Engineer: A phenylalanine lies exposed on a strand of this target, with other aromatic rings and charged side chains around it. The protein is a CSD domain-containing protein from Bacteroidota, and its partner here is an 81-residue minibinder.

The target sequence is: MKNGIVKFFNGARGYGFIKEDGVEKDHFVHVSGLIDRIDQDDKVEFELEEGPKGMSAINVKKID

The starting binder is: SGEEALIRARLEAARDVVFQVLNMSEHVDSKKAEVDYDNRILTVTVVSKGNTYTITVPDGMESKTIAEKAMAVVEKIEAAQ

Predicted complex (target, then binder):
């Protein structure tokens, strides 16, 4: 489980990027990987999944 | 130098953003990133069905803008199908 902050999420295109806490790394997220709806600056927890197209954030859930 | 290391990190992060967005398309045949460290510019060349597209990202560009530039290429590729 990793924590991060949503950099942006483009709802029309179904993708966005999440900055991981404590690391200069942004992670791609597709709408299919979301548990909760997310927007810019939301705090989230997430997992990383390695797939044929590379790493993606999955099981993305908003946290307080 | 510390400044040089930061520039490399930003350009590598930019490359990663472009590639992740391009990976949303099933129709990209190849993609190649080249970094011009002297001019602090990332150039990504994308090939789809014999057409060549170029994405240019200067150092310091915001990740949202980078993603939008890459998505514009994805849209052109998808429209050409």
């Amino acid at each position: 489980m990793k924590n991060g902050i949503v950099k942006f999420f483009n709802g029309a295109r179904g993708y966005g990027f999440i900055k991981e806490d404590g690391v200069e790394k942004d992670h791609f997220v597709h709408v299919s990987g979301l548990i909760d709806r997310i927007d810019q600056d939301d705090k989230v927890e997430f997992e990383l999944e390695e797939g044929p197209k590379g790493m993606s954030a999955i099981n993305v859930k908003k946290i307080d | 130098s510390g400044e040089e290391a930061l520039i490399r990190a930003r350009l590598e992060a930019a490359r990663d953003v472009v590639f992740q967005v391009l990976n949303m398309s099933e129709h990209v045949d190849s993609k190649k990133a080249e970094v011009d460290y002297d001019n602090r510019i990332l150039t990504v060349t994308v090939v789809s069905k014999g057409n060549t597209y170029t994405i240019t990202v200067p150092d310091g560009m915001e990740s949202k803008t980078i993603a939008e530039k890459a998505m514009a290429v994805v849209e052109k590729i998808e429209a050409a199908q």

How do they meet?

Analyst: Every structure and binding effect we discuss is a computed prediction, not a measurement. That phenylalanine is the target's F17, and its aromatic neighbors are F8, Y15 and F28. The binder covers them with V17, Q20, V21 and M24 from helix 1, and K64, A67 and M71 from helix 2. Around this patch, binder D16 pairs with target K25, binder E75 pairs with target R13, and binder N23 meets target K53.

Engineer: What does A67→F do in the binder's helix 2?

Analyst: It brings a large predicted loss. The alanine rests against target F8 and Y15, whereas with phenylalanine the binder cannot be placed with confidence. Aromatic rings often pair well, but there is probably no room for another here. A67 stays.

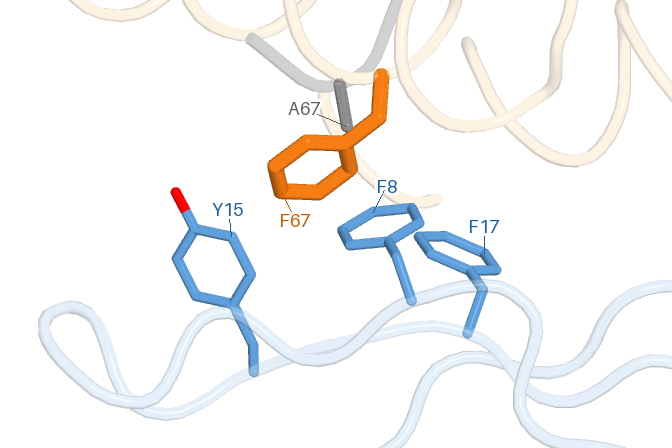
Binder A67→F beside target F8, Y15 and F17, with the old side chain gray, the new one orange and target residues blue. Each close-up shows one of several predicted models, with close polar atoms joined by dashes; the text goes by what most predictions agree on, which may be fewer bonds.

Engineer: And A67→L at the same position?

Analyst: That design is also far less likely to bind, by the model, and is set aside. No reliable arrangement emerges to replace alanine's fit against target F8 and Y15. Leucine and phenylalanine are both hydrophobic, which suggests that size is the trouble.

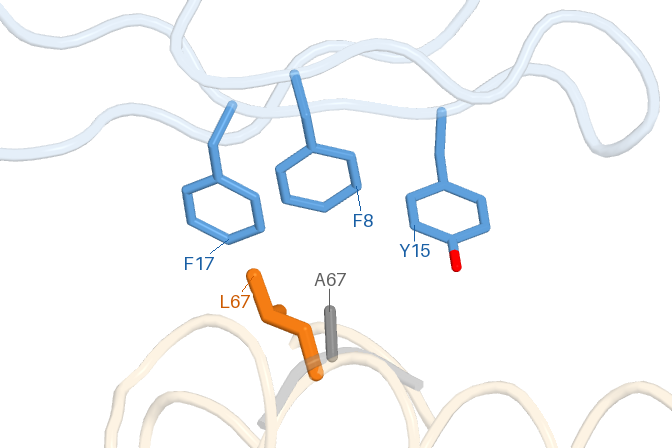
Binder A67→L with target F8, Y15 and F17.

Engineer: How does N23→Q in helix 1 fare?

Analyst: Predicted binding is about unchanged, so N23 stays. Asparagine's side chain hydrogen-bonds to the backbone of target K53. The longer glutamine gives that up, but keeps its own backbone bond and packing with K53 and reaches target G54. Binder M24 also meets target H30, and binder S63 bonds to target K7. These exchanges seem to cancel.

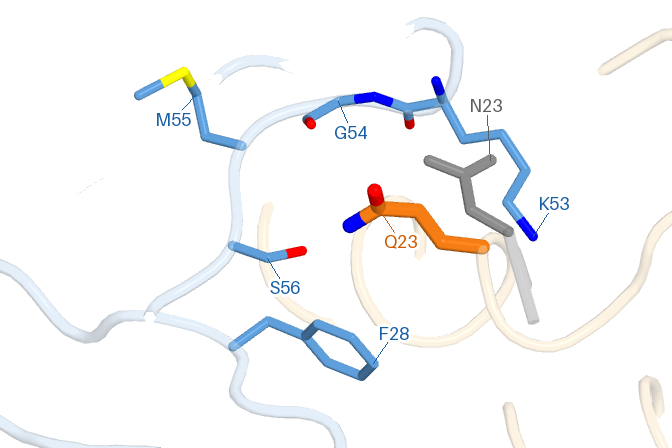
Binder N23→Q with target F28, K53, G54, M55 and S56.

Engineer: What about Q20→A, also in helix 1?

Analyst: It is computed to be favorable, and this becomes the best design so far. Glutamine lies on target F17 and F28 and hydrogen-bonds to the backbone of target M55. Alanine loses the bond but still touches both rings. A compact nonpolar group may suit this aromatic surface better than a flexible amide that must shed water to fit.

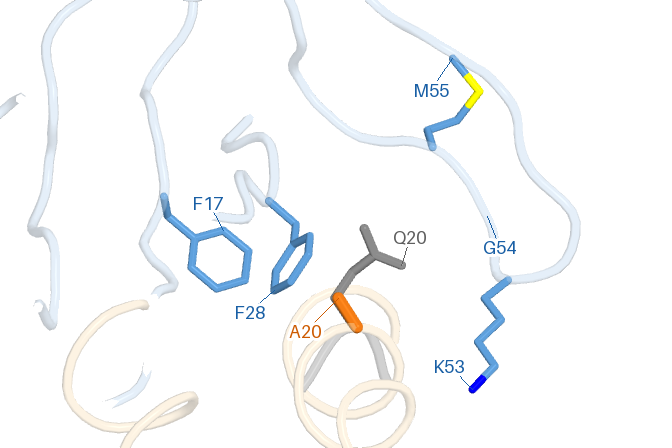
Binder Q20→A with target F17, F28, K53, G54 and M55.

Engineer: With A20 in place, what follows from S63→V in helix 2?

Analyst: A large predicted gain, and V63 is carried forward. Serine hydrogen-bonds to target D26. Valine instead nestles against target K7, F17 and D26, and binder A67 now reaches F17 too. The likely benefit is that valine's branched hydrocarbon covers the edge of the aromatic patch more fully than a small hydroxyl group can.

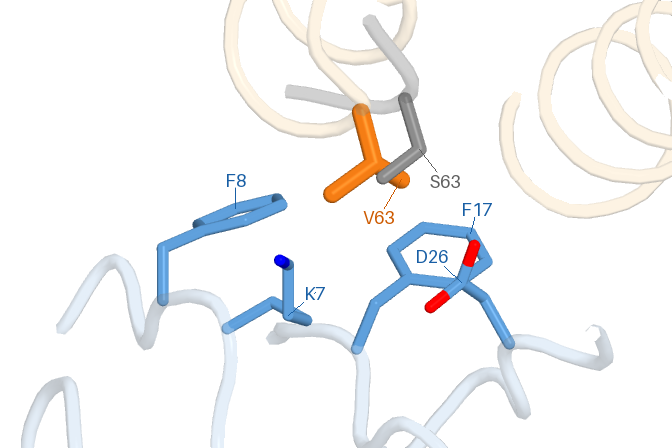
Binder S63→V with target K7, F8, F17 and D26.

Engineer: Suppose that design takes E75→Q in helix 2.

Analyst: The mutation is predicted to be tolerated, without benefit, and is not kept. Glutamate forms a salt bridge with target R13, while neutral glutamine only leans against it. The charge pair may be worth little because water competes for both partners.

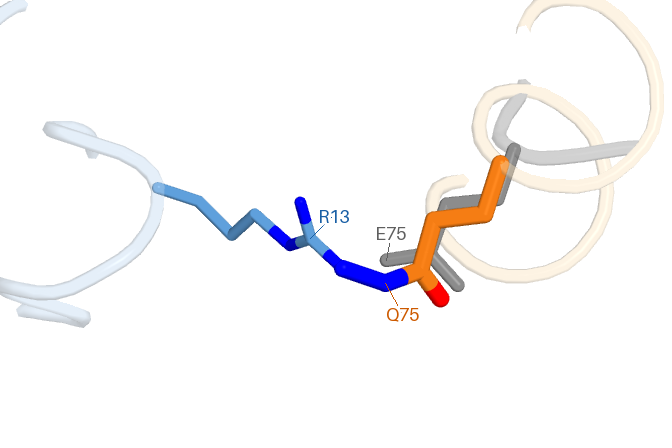
Binder E75→Q with target R13.

Engineer: Back at binder position 63, what does V63→K do?

Analyst: Predicted binding is sharply reduced, so valine remains. Lysine makes a salt bridge with target D26 but loses valine's packing on target K7 and F17. Binder A67 also leaves F17, although binder N23 gains packing on target K53. Serine and lysine both offer D26 a polar partner and both trail valine, so nonpolar coverage appears to matter more.

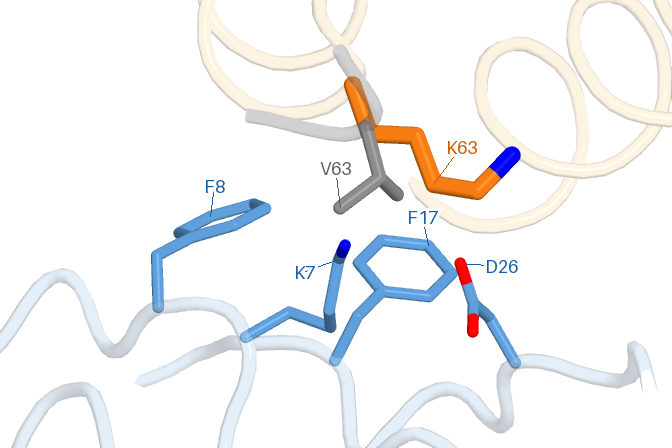
Binder V63→K with target K7, F8, F17 and D26.

Engineer: How about A13→N in helix 1?

Analyst: This is predicted to be advantageous. Alanine has no persistent contact with the target. Asparagine lies along target E24, K25 and D26, hydrogen-bonding to both the backbone and side chain of D26. Binder L6, A9 and R10 come against E24, while binder A67 loses target Y15. An amide can both donate and accept hydrogen bonds, which plausibly suits this polar stretch. The best design so far now carries N13, A20 and V63.

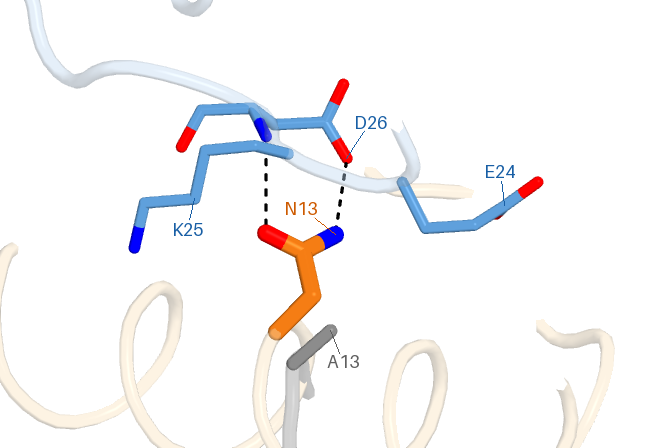
Binder A13→N with target E24, K25 and D26.

Engineer: What happens with M71→Q in helix 2?

Analyst: The design is about as likely to bind as before, by the model, and M71 stays. Methionine rests on target R13 and Y15. Glutamine keeps the R13 contact and hydrogen-bonds to Y15, which binder V21 now touches. Tyrosine offers both a ring and a hydroxyl, so it may accept either kind of neighbor.

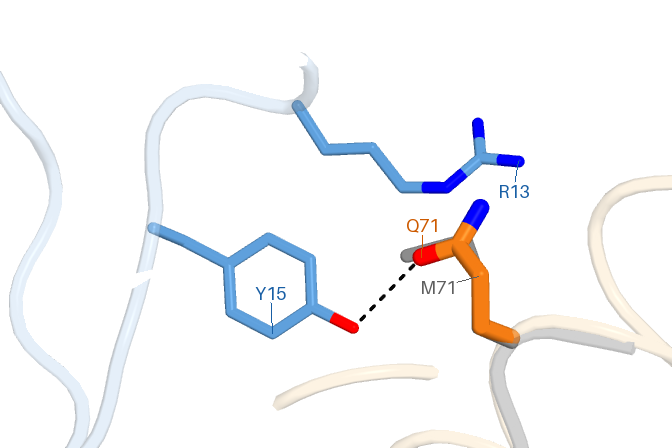
Binder M71→Q with target R13 and Y15.

Engineer: And E75→Y, a turn farther along?

Analyst: There is no real predicted gain or loss, and it is not adopted. Tyrosine lies against target R13 without glutamate's salt bridge, and binder M71 loses touch with that arginine. A ring against arginine may roughly repay what is given up.

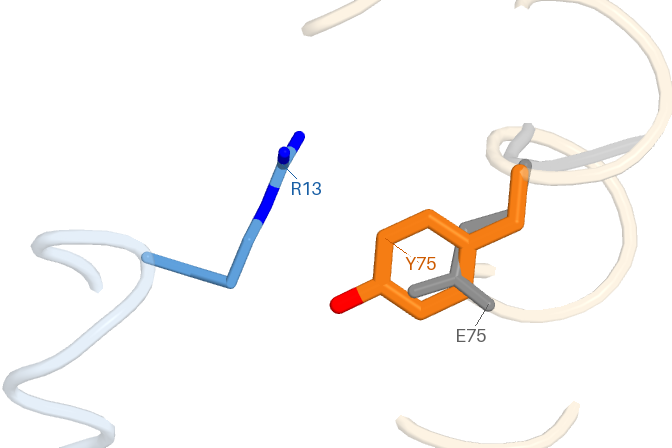
Binder E75→Y with target R13.

Engineer: What is the effect of K64→N in helix 2?

Analyst: It is computed to be neutral, so K64 is retained. Lysine and asparagine both sit against target F8. That contact apparently needs neither lysine's full length nor its positive charge.

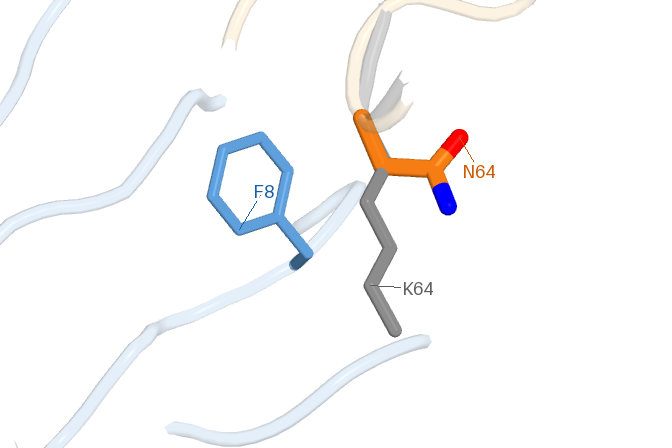
Binder K64→N with target F8.

Engineer: Early in helix 1, how does A9→G turn out?

Analyst: Predicted binding holds about level, and A9 stays. Alanine touches target E24, whereas glycine only grazes it, and binder L6 and N13 lose their packing on it as well. This suggests that those contacts with E24 contribute little.

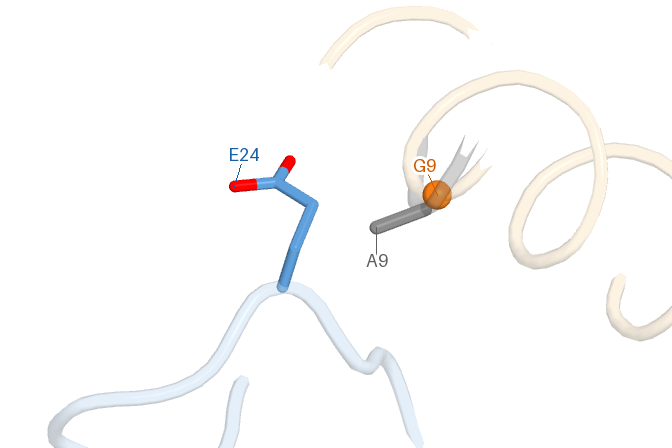
Binder A9→G with target E24.

Engineer: What does E75→Q do now that the binder has N13?

Analyst: Once more it is predicted to be tolerated, with no advantage to carry forward. Glutamine stays against target R13 and the salt bridge disappears, so that pairing looks dispensable with either residue at binder position 13.

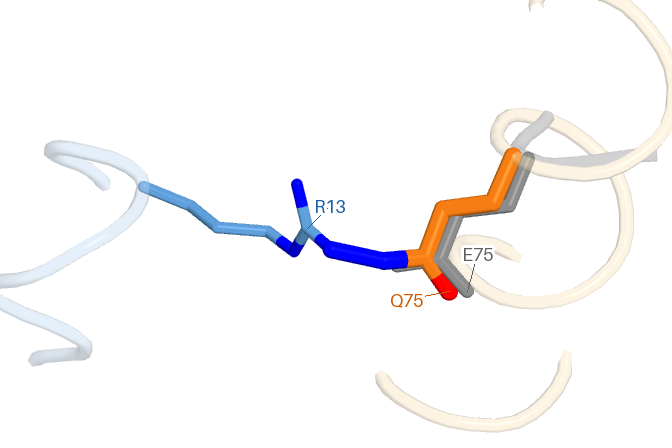
Binder E75→Q shown beside target R13.

Engineer: And N13→Y in helix 1?

Analyst: That is predicted to be severely damaging, so N13 remains. Tyrosine still touches and hydrogen-bonds to target D26, but lacks asparagine's bond to the D26 backbone and its packing on target E24 and K25. Binder L6, A9 and R10 all leave E24, though binder A67 regains target Y15. The long ring probably prevents the close approach that a short amide allows.

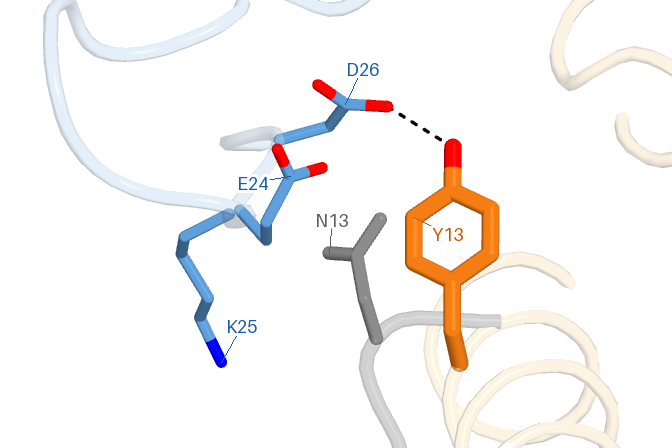
Binder N13→Y with target E24, K25 and D26.

Engineer: What comes of reversing a binder charge with E75→R?

Analyst: Predicted binding is essentially unchanged, and E75 is kept. The new arginine lies against target R13, putting like charges close together where there was a salt bridge. Binder E78 now pairs with R13, which may offset the repulsion.

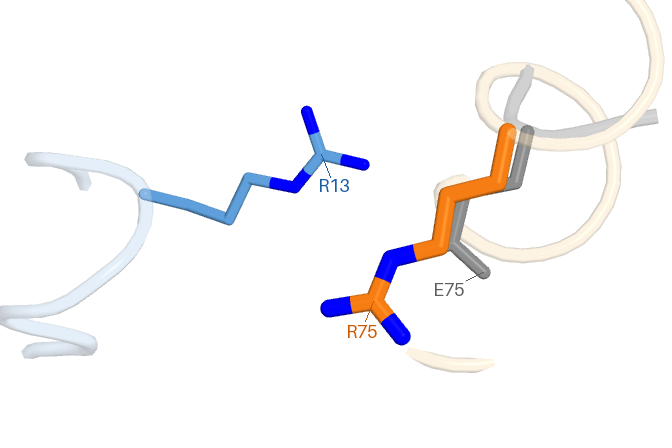
Binder E75→R with target R13.

Engineer: How does N23→E in helix 1 compare?

Analyst: By the model, it is about as likely to bind as the best design so far, which stands. Asparagine's hydrogen bond to the backbone of target K53 gives way to simple packing on that lysine. Despite the opposite charges, no salt bridge appears.

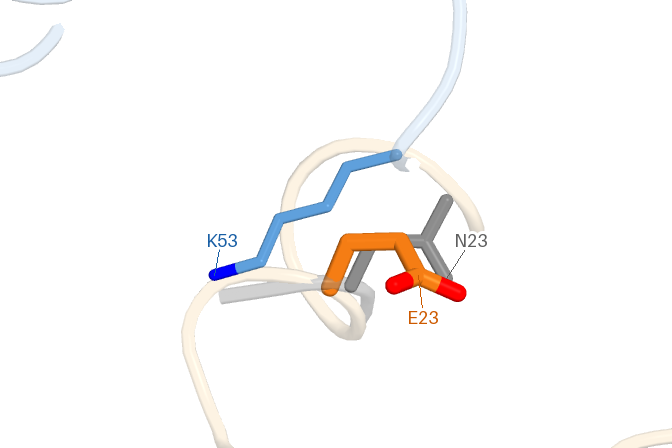
Binder N23→E with target K53.

Engineer: What about M71→D in helix 2?

Analyst: It is computed to be neither favorable nor unfavorable, so methionine stays. Where methionine lies against target R13 and Y15, aspartate forms a salt bridge with R13 and both touches and hydrogen-bonds to Y15. The new bonds may just cover the cost of drawing a charged group out of water.

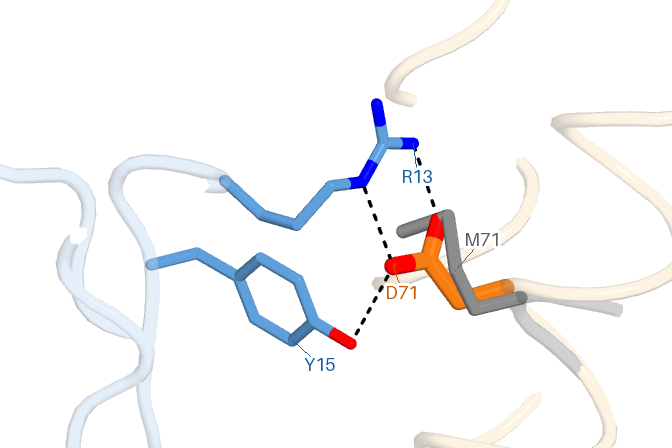
Binder M71→D with target R13 and Y15.

Engineer: Where does R10→Q in helix 1 leave the design?

Analyst: At much the same predicted binding, with R10 retained. Arginine rests on target E24 without a salt bridge, so removing its charge breaks no such pair. Glutamine keeps the contact and adds a hydrogen bond, perhaps too exposed to be worth much.

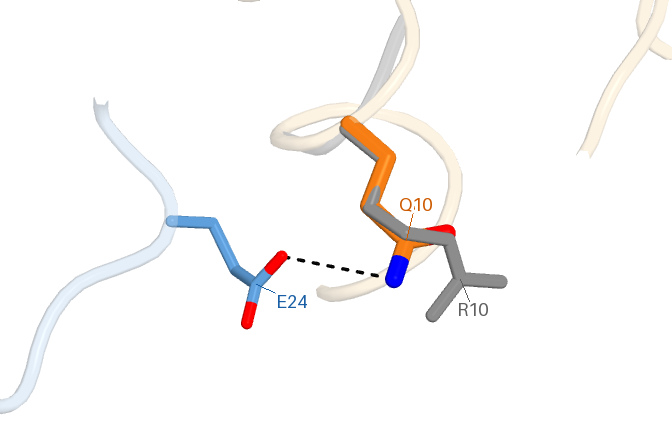
Binder R10→Q with target E24.

Engineer: And V17→F in the binder's helix 1?

Analyst: It is computed to be strongly unfavorable, and valine stays. Valine sits on the target's F17. The new ring touches both that residue and target F8, while binder L6, A9 and N13 lose their packing on target E24. Similar losses are tolerated with A9→G, so they hardly explain this result alone. The bulky ring may disturb how the helix seats.

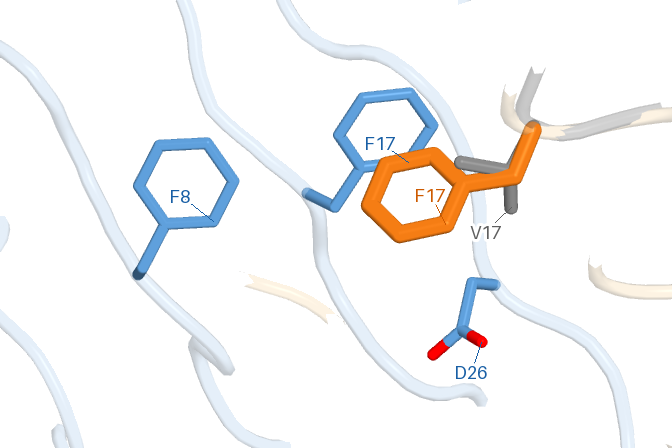
Binder V17→F with target F8, F17 and D26.

Engineer: Which design is best overall?

Analyst: The one combining Q20→A, S63→V and A13→N, which by the model is far more likely to bind than the start. Its interface is predicted with confidence.

Its sequence is: SGEEALIRARLENARDVVFAVLNMSEHVDSKKAEVDYDNRILTVTVVSKGNTYTITVPDGMEVKTIAEKAMAVVEKIEAAQ

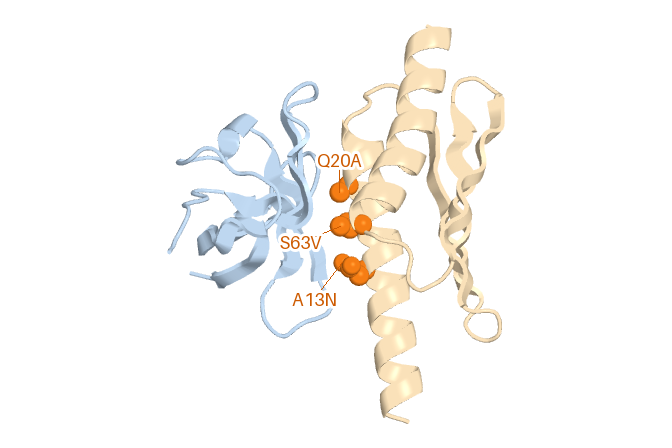
The whole final complex, with the target pale blue, the binder pale orange and side chains that differ from the start as orange spheres.

Engineer: What does this target want from a binder?

Analyst: The predictions favor compact nonpolar side chains over its aromatic patch. In the binder, that means alanine at 20 against target F17 and F28, valine at 17 against target F17, alanine at 67 against target F8 and F17, and valine at 63 among target K7, F8, F17 and D26. Beside the patch, they favor asparagine at binder position 13, bonding to the backbone and side chain of target D26. Binder D16, V21 and M24 also make contact, but no mutation tests their importance.

Binder positions 9, 10, 23, 64, 71 and 75 are predicted to accept the replacements tried, and new hydrogen bonds or salt bridges there bring no clear gain. What the predictions disfavor is bulk at binder positions 13, 17 and 67, even when it offers a ring to an aromatic target, and polar side chains such as glutamine at 20 or serine and lysine at 63.